# Reshaping a nanobody against a putative Se/S carrier protein

The target is a bacterial putative Se/S carrier protein-like domain-containing protein.

Target sequence: MSSHSAVLFFSNNYAIWTNKLLQKHQLDCRIIPVPRHLSSDCGYCVRIDTALRDQVVSLIESKQIEYDRVATLS

Starting nanobody, numbered sequentially along the chain: EVQLLESGGGEVQPGGSLRLSCAASGFLIDEVRMHWYRQAPGKQREWVSTISVTGVAKYAESVKGRFTISRDNAKNTLYLQMSSLRAEDTAVYYCARRSYRDPFGFVWGQGTLVTVKP

Predicted complex (target, then binder):
Amino acid sequence: MSSHSAVLFFSNNYAIWTNKLLQKHQLDCRIIPVPRHLSSDCGYCVRIDTALRDQVVSLIESKQIEYDRVATLS
Amino acid sequence: EVQLLESGGGEVQPGGSLRLSCAASGFLIDEVRMHWYRQAPGKQREWVSTISVTGVAKYAESVKGRFTISRDNAKNTLYLQMSSLRAEDTAVYYCARRSYRDPFGFVWGQGTLVTVKP
Repeated sequence: MSSHSAVLFFSNNYAIWTNKLLQKHQLDCRIIPVPRHLSSDCGYCVRIDTALRDQVVSLIESKQIEYDRVATLS
Repeated sequence: EVQLLESGGGEVQPGGSLRLSCAASGFLIDEVRMHWYRQAPGKQREWVSTISVTGVAKYAESVKGRFTISRDNAKNTLYLQMSSLRAEDTAVYYCARRSYRDPFGFVWGQGTLVTVKP
């Protein structure tokens, strides 16, 4: 079974835009609520297959999208 | 709790080298961008270097070619290798990460002093 990672952002707008960007580049992703163990605040992040982590981070950085962290989900 | 602890500062002559360390706890350093900043007496804190989640390094123009940022994920430690040191590099050096959900906030260490003596 593949593992997943969550890309966390400073605002929900960044999560929404990033999800659209990744889908445009045919990178499988989904918006999810931020898991409670990562934050007590309400909010959204982008879930990706961990195997795509480096591709996703490289794309996000190439578009100068600010992200908070990339945490592996269990 | 998130904590950062810098070490490795000291006195060095011009042209010398130092390696700074920043031990991190409360988070994994390969999950976030990590930064080095410095603050000379009477000046504002200035950006020195950043290492991305994927390990890509960036540097301020004033230090490019002389400083190298790196990390050891097994030890959860960030490094700054400084060489060809100059008097203008004298400063307190801080490692930092961004605060979660605060685009203007940082978590700072207490700093380590680097003095380049004539």

Every structure and binding outcome here is a computed prediction, with no laboratory measurement behind it.

## CDR1, CDR3 and the target strand

The first mutant carries two binder swaps, p.Glu31Arg and p.Arg101Tyr. Binding-wise, it is predicted to be impaired. In the starting nanobody, Glu31 pairs backbone to backbone with target Val70 and rests against target Ala71, while Arg101 only grazes the target. The mutant cannot be placed reliably, so contacts do not explain the loss. The start remains the working design.

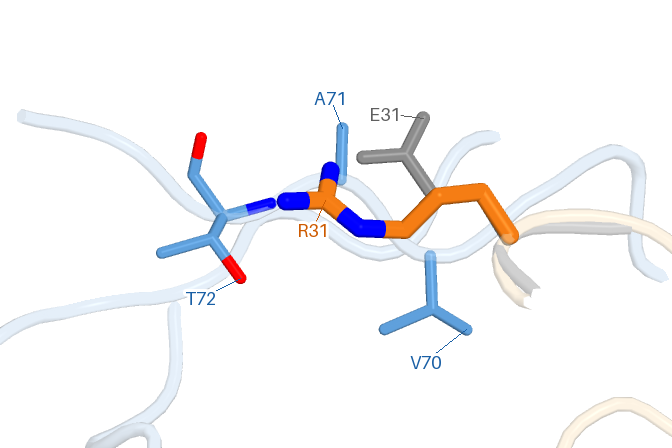
The p.Glu31Arg swap overlaid on the earlier pose, with the old side chain gray, the new one orange, and target Val70, Ala71 and Thr72 blue. Throughout, dashed lines are the polar contacts of just the one model drawn; the description keeps to bonds found in a majority of the models.

When it comes to p.Asp30Gly, predicted binding stays about where it was. Binder Asp30 has a backbone hydrogen bond with target Arg53, so its side chain may be dispensable, although the mutant's pose is too uncertain to confirm this. The swap is not kept.

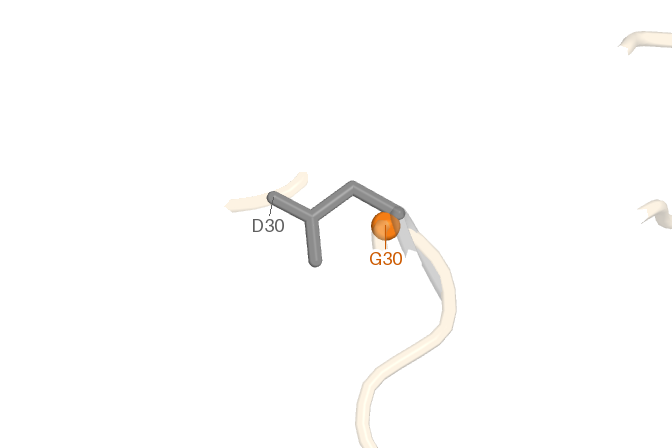
The p.Asp30Gly swap, with no target residue near enough to draw.

With p.Arg33Lys and p.Tyr100Ser, the modelled interaction benefits. Lys33 preserves the arginine's salt bridge to target Glu66 and its contact with target Tyr67. In CDR3, a ring lying against target Leu8, Ser39 and Asp68 gives way to a serine that hydrogen-bonds to that aspartate. A small hydroxyl group may suit this acidic spot, but neither swap is tested alone. Both enter the working design.

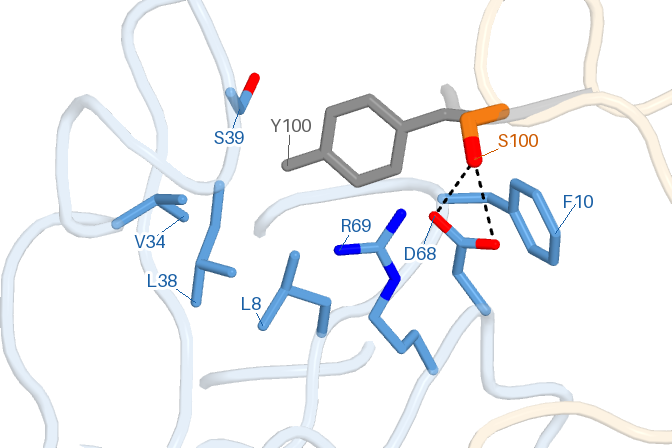
The p.Tyr100Ser swap among target residues including Leu8, Phe10, Ser39 and Asp68.

## CDR2 and the target helix

Combining p.Thr54Arg with p.Pro103Gly has the predicted consequence of weakened binding. Arg54 keeps the threonine's contacts with target Asp54 and Val57, reaches target Ser58 and forms a salt bridge with target Glu61. However, Gly103 gives up the proline's contact with target Phe10, and binder Ser100 loses its bond to target Asp68. Losses in one loop may outweigh gains in another. Neither swap stays.

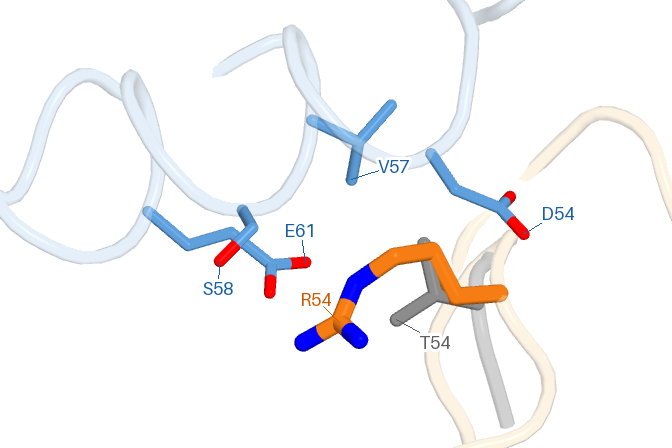
The p.Thr54Arg swap beside target Asp54, Val57, Ser58 and Glu61.

The pairing of p.Val53Phe and p.Ser100Lys seems to hurt predicted binding badly. In the working design, Val53 nestles among target Val57, Tyr67 and Val70, and Ser100 bonds to target Asp68. Both replacements are larger, but without a dependable pose, crowding is only a guess. The pair is dropped.

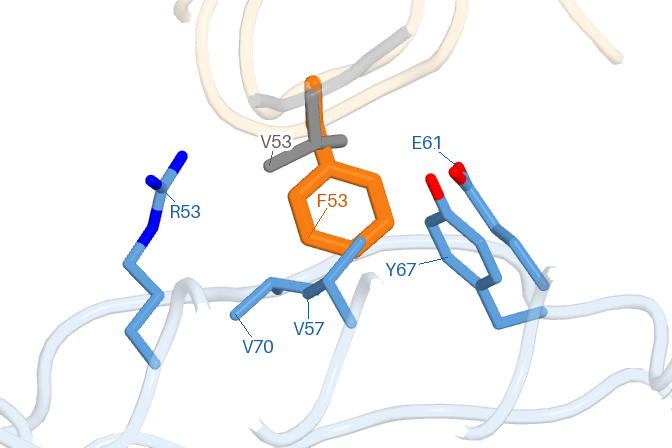
The p.Val53Phe swap overlaid on the earlier pose, near target Val57, Tyr67 and Val70.

Binding-wise, the mutant with p.Glu31Val and p.Thr54Tyr is predicted to be severely impaired. It alters both the binder residue paired with target Val70 and the one leaning on target Asp54 and Val57. No trustworthy arrangement emerges to show which swap matters, and the working design is unchanged.

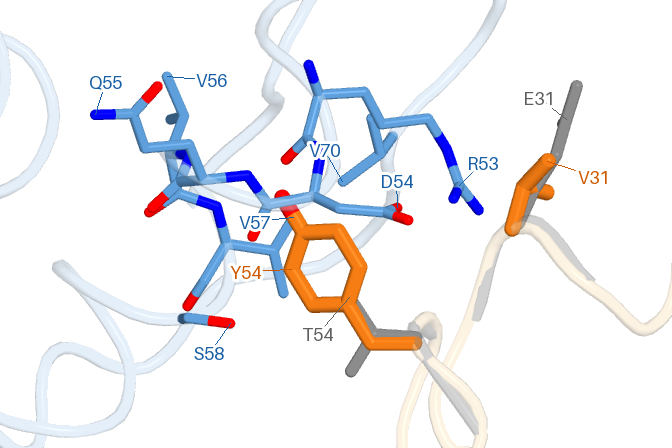
The p.Glu31Val and p.Thr54Tyr swaps overlaid on the earlier pose, with target Arg53 through Ser58 and Val70.

## CDR3 and the loop around target Asp41

Now, when it comes to p.Asp102Lys, computed binding gets better. Asp102 has no lasting partner, whereas Lys102 lies against target Asp41 and makes a backbone hydrogen bond with it. Its neighbours join in: binder Ser100 pairs backbones with the same aspartate, and binder Arg101 settles against it. Binder Phe104 replaces Pro103 on target Phe10, while binder Val53 loses a backbone bond to target Arg53. Trading a negative charge for a positive one plausibly lets CDR3 approach the acidic loop. Lys102 joins the working design.

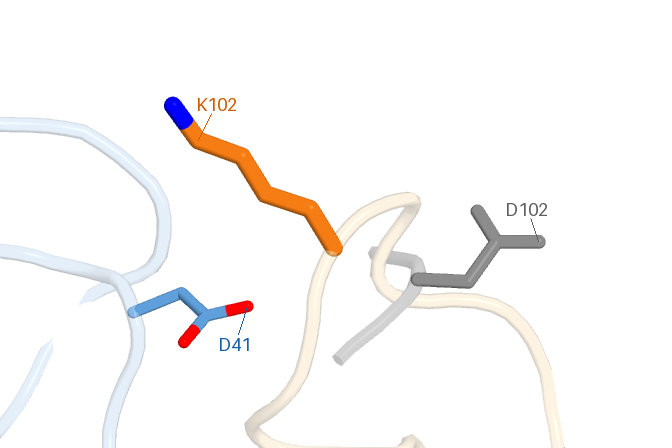
The p.Asp102Lys swap beside target Asp41.

With p.Ser99Lys and p.Ser100Gly, the modelled interaction suffers greatly. Binder position 99 only skims the target before and after. Gly100 loses the serine's bonds to target Asp41 and Asp68, binder Lys102 and Phe104 lose their holds, and binder Arg101 shifts toward target Phe9, Phe10 and Ser11. Glycine's flexibility could favor this rearrangement, though the added lysine may contribute. Both swaps are discarded.

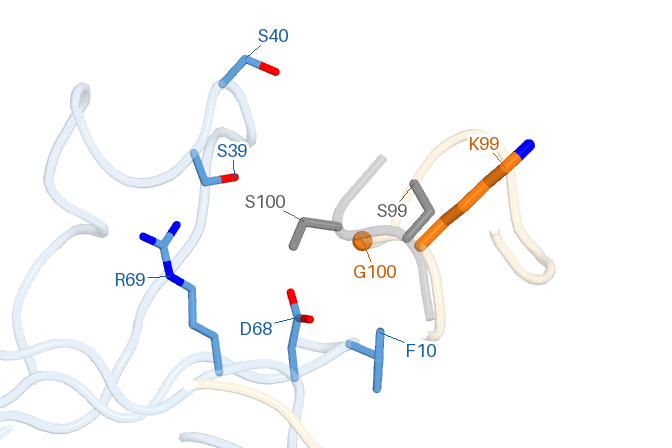
The p.Ser99Lys and p.Ser100Gly swaps near target Phe10, Ser39, Ser40, Asp68 and Arg69.

For p.Val53Thr with p.Arg101Asn, the expected consequence is greatly weakened binding. Threonine resembles valine in size but is polar: it hydrogen-bonds to target Tyr67 and loses contact with target Val57 and Val70. Asn101 forfeits the arginine's salt bridge to target Asp41 and merely brushes target Ser40. Either loss could matter, and neither swap is retained.

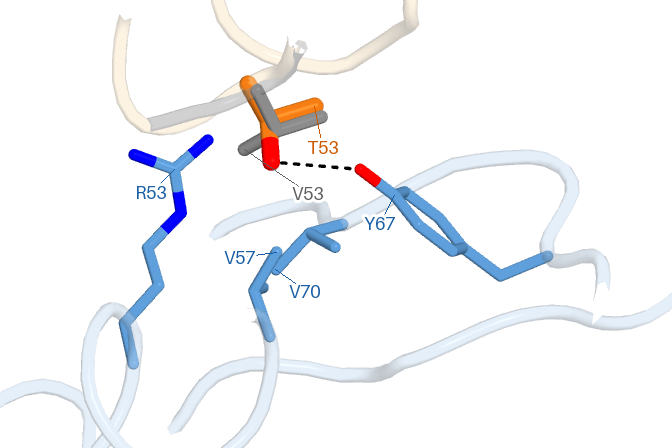
The p.Val53Thr swap among target Arg53, Val57, Tyr67 and Val70.

Together, p.Val53Tyr and p.Arg101His seem to hurt computed binding severely. Tyr53 keeps the valine's partners and adds target Arg53, although binder Asp30 loses its bond to that residue. His101 hydrogen-bonds to target Ser39 and Asp41 but makes no salt bridge. Histidine is mostly neutral, so these bonds may be a poor substitute for charge, though the tyrosine could also be responsible. The working design stands.

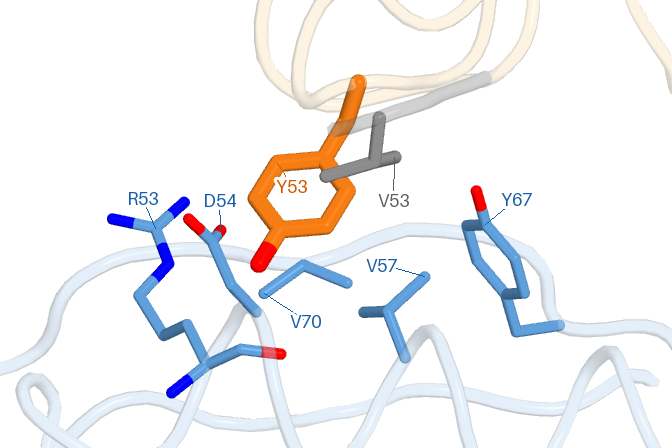
The p.Val53Tyr swap among target Arg53, Asp54, Val57, Tyr67 and Val70.

Binding-wise, the p.Arg101Lys mutant is predicted to be essentially unchanged. Lysine preserves the salt bridge to target Asp41 and adds a hydrogen bond to target Ser39. This suggests that positive charge matters more here than arginine's particular shape. The working design keeps Arg101.

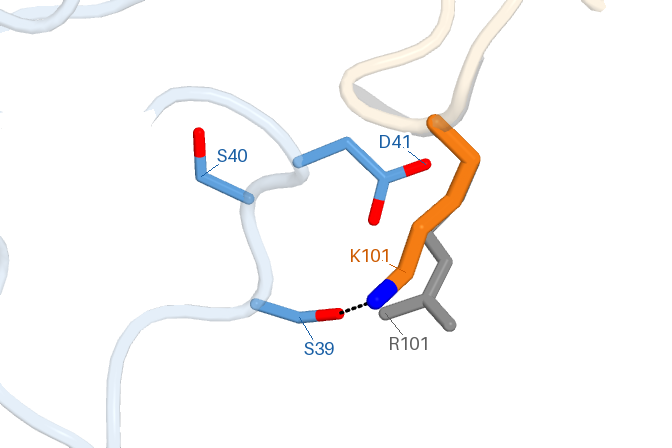
The p.Arg101Lys swap beside target Ser39, Ser40 and Asp41.

## CDR3 across target Phe10, Asp41 and Glu66

When it comes to p.Asp30Ser with p.Arg98Tyr, predicted binding gets much worse. Ser30 retains the backbone bond to target Arg53. Tyr98 still meets target Phe10 but cannot reproduce the arginine's salt bridge to target Glu66. Binder Arg97 also loses its bridge to target Asp68, and binder Val53 leaves target Val57. Binder Ser100 exchanges its backbone pairing with target Asp41 for contact with target Phe10. The missing charge is a plausible cause, though not an isolated one. This mutant is set aside.

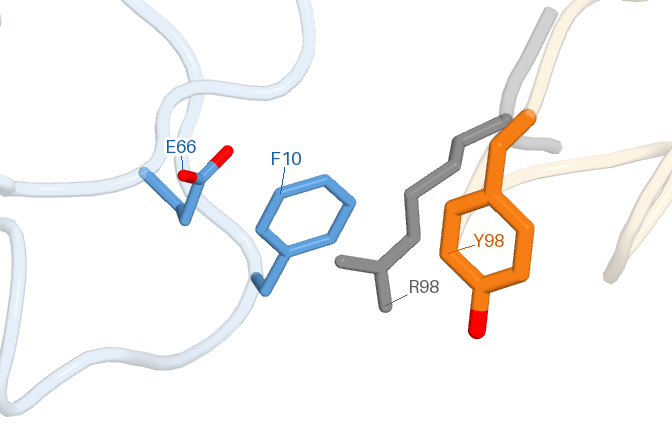
The p.Arg98Tyr swap beside target Phe10 and Glu66.

With p.Arg101Ser alone, the modelled interaction suffers. The short, neutral serine scarcely reaches target Asp41, and a new hydrogen bond from binder Ser100 to target Arg69 apparently cannot offset the lost salt bridge. Set beside the tolerated lysine, this argues for a long, positive side chain. Arg101 stays.

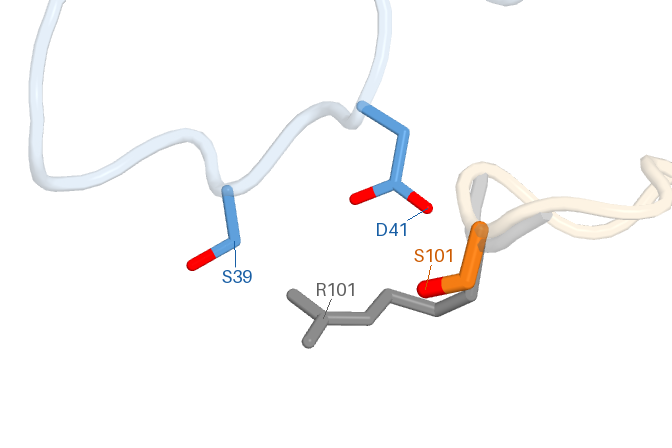
The p.Arg101Ser swap near target Ser39 and Asp41.

The predicted consequence of p.Lys102Asn with p.Phe104Asp is sharply weakened binding. Both original residues touch target Asp41, and the phenylalanine also meets target Phe10. Neither replacement holds a stable contact, and binder Ser100 loses its bonds to target Asp41 and Asp68. An acid at binder position 104 probably fits poorly between an aromatic ring and another acid. Both swaps are rejected.

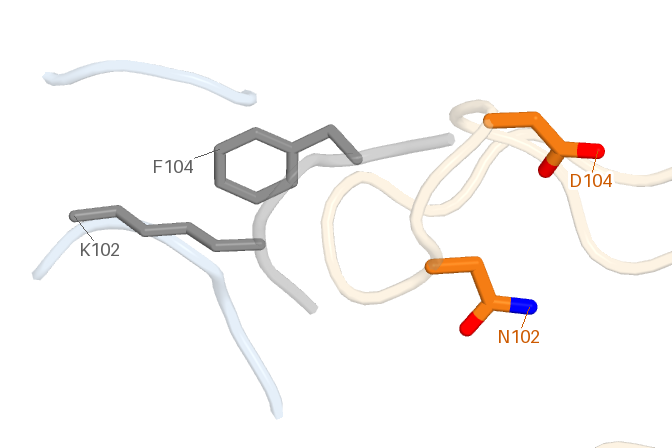
The p.Lys102Asn and p.Phe104Asp swaps, with the old binder overlaid on the new pose and no target residue near enough to draw.

The combination of p.Arg98Trp and p.Lys102His seems to hurt predicted binding greatly. It removes positive side chains that face target Glu66 and Asp41, respectively. Reduced attraction is a reasonable inference, but the mutant's placement is too uncertain to check it. Neither swap carries forward.

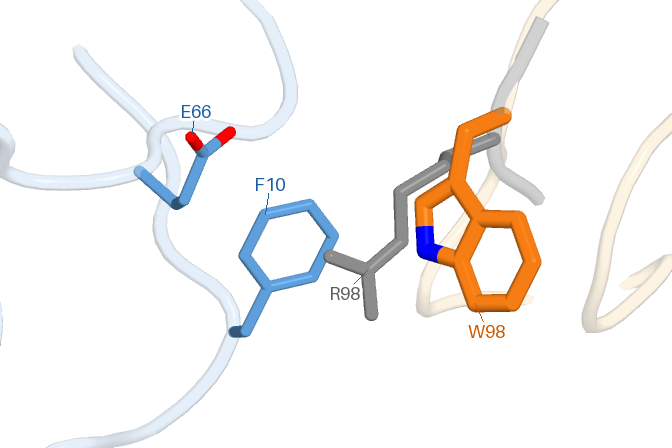
The p.Arg98Trp swap with target Phe10 and Glu66.

## The target helix and neighbouring loops

Binding-wise, the mutant with p.Val53Ser and p.Arg98Trp is computed to be heavily impaired. Serine offers less nonpolar surface to target Val57, Tyr67 and Val70, and tryptophan has no charge for target Glu66. Again there is no reliable pose, so these remain chemical expectations. The working design keeps Val53 and Arg98.

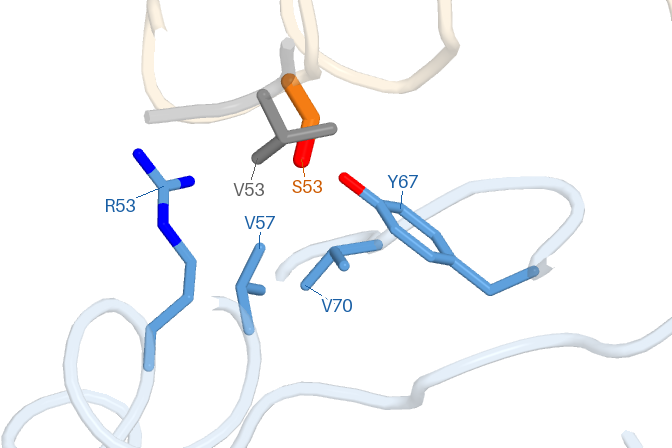
The p.Val53Ser swap with target Arg53, Val57, Tyr67 and Val70.

Now, with p.Lys102Asn by itself, predicted binding gets worse. Asn102 lets go of target Asp41, as does the backbone of binder Ser100, and binder Arg101 no longer rests against it. Binder Pro103 displaces Phe104 at target Phe10, and binder Val53 regains its bond to target Arg53. This resembles the earlier Asp102 arrangement, suggesting that lysine contributes more than the removal of an acid. Lys102 stays.

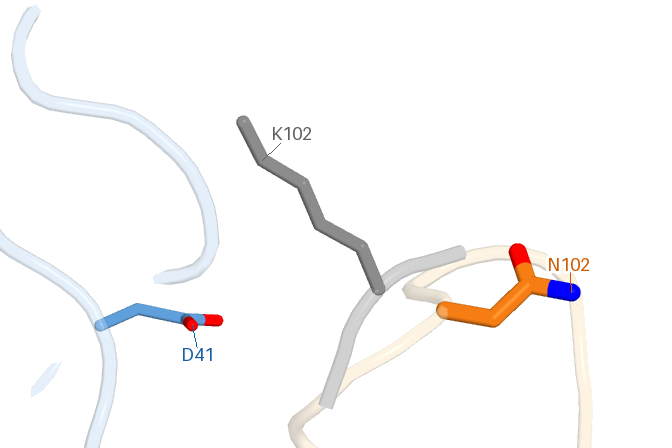
The p.Lys102Asn swap near target Asp41.

With p.Thr54Gln and p.Phe104Leu, the modelled interaction suffers severely. Gln54 retains the threonine's contacts, reaches target Ser58 and bonds to the backbone of target Asp54. Leu104, however, disengages from target Phe10 and Asp41, and binder Arg101 and Lys102 sit less snugly on that aspartate. The aromatic ring may brace CDR3, though its role is not isolated. The pair is dropped.

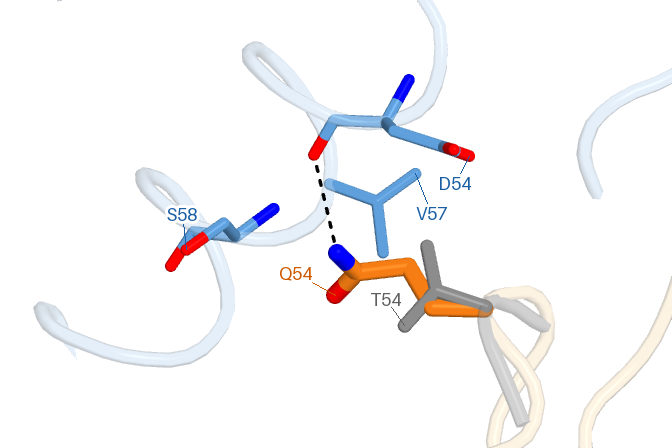
The p.Thr54Gln swap beside target Asp54, Val57 and Ser58.

For p.Asp30Ser with p.Ser52Asp, the predicted consequence is strengthened binding. Ser30 preserves the backbone bond to target Arg53. Ser52 only skirts target Glu61 and Tyr67, while Asp52 puts a negative charge near that glutamate, which is normally unfavorable. Yet binder Lys33 gains a salt bridge to target Glu61, perhaps easing the repulsion. Binder Val53 leaves target Val70 and gains contact and a backbone bond with target Arg53. The contacts only partly explain the gain, and neither swap earns sole credit. Both are kept.

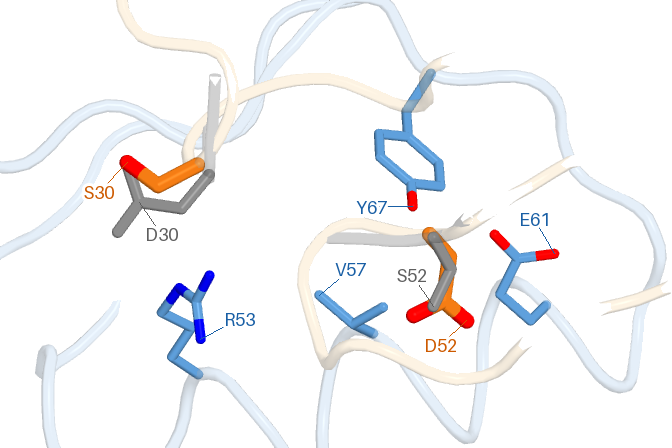
The p.Asp30Ser and p.Ser52Asp swaps with target Arg53, Val57, Glu61 and Tyr67.

## The whole interface

The best design overall carries p.Asp30Ser, p.Arg33Lys, p.Ser52Asp, p.Tyr100Ser and p.Asp102Lys. It is predicted to bind far better than the start, with moderate confidence in the modelled interface.

Final sequence: EVQLLESGGGEVQPGGSLRLSCAASGFLISEVKMHWYRQAPGKQREWVSTIDVTGVAKYAESVKGRFTISRDNAKNTLYLQMSSLRAEDTAVYYCARRSSRKPFGFVWGQGTLVTVKP

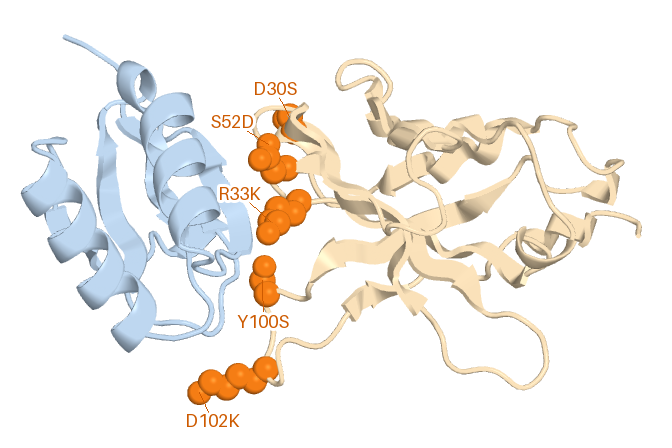
The final complex, with the target pale blue, the binder pale orange and side chains that differ from the start as orange spheres.

The predictions favor a positively charged CDR3 facing the target's acids. The clearest evidence, from single swaps, supports arginine or lysine at binder position 101 and lysine at 102, both beside target Asp41. Binder Arg97 and Arg98 form bridges to target Asp68 and Glu66, respectively. Paired swaps further suggest a small hydrogen-bonding serine at binder position 100 and an aromatic ring at 104, against target Phe10.

In the binder's other loops, the models favor keeping the backbone bonds at positions 30 and 31, a positive residue at 33, a compact nonpolar valine at 53 and threonine at 54. Binder Asp52 is supported only alongside Ser30, in a design that has Lys33.

The predictions argue against stripping positive charge from CDR3 and, less directly, against glycine at binder position 100 or polar or bulky residues at 53. They also discourage counting on extra contacts with the target helix when CDR3 loses its hold on target Phe10, Asp41 or Asp68.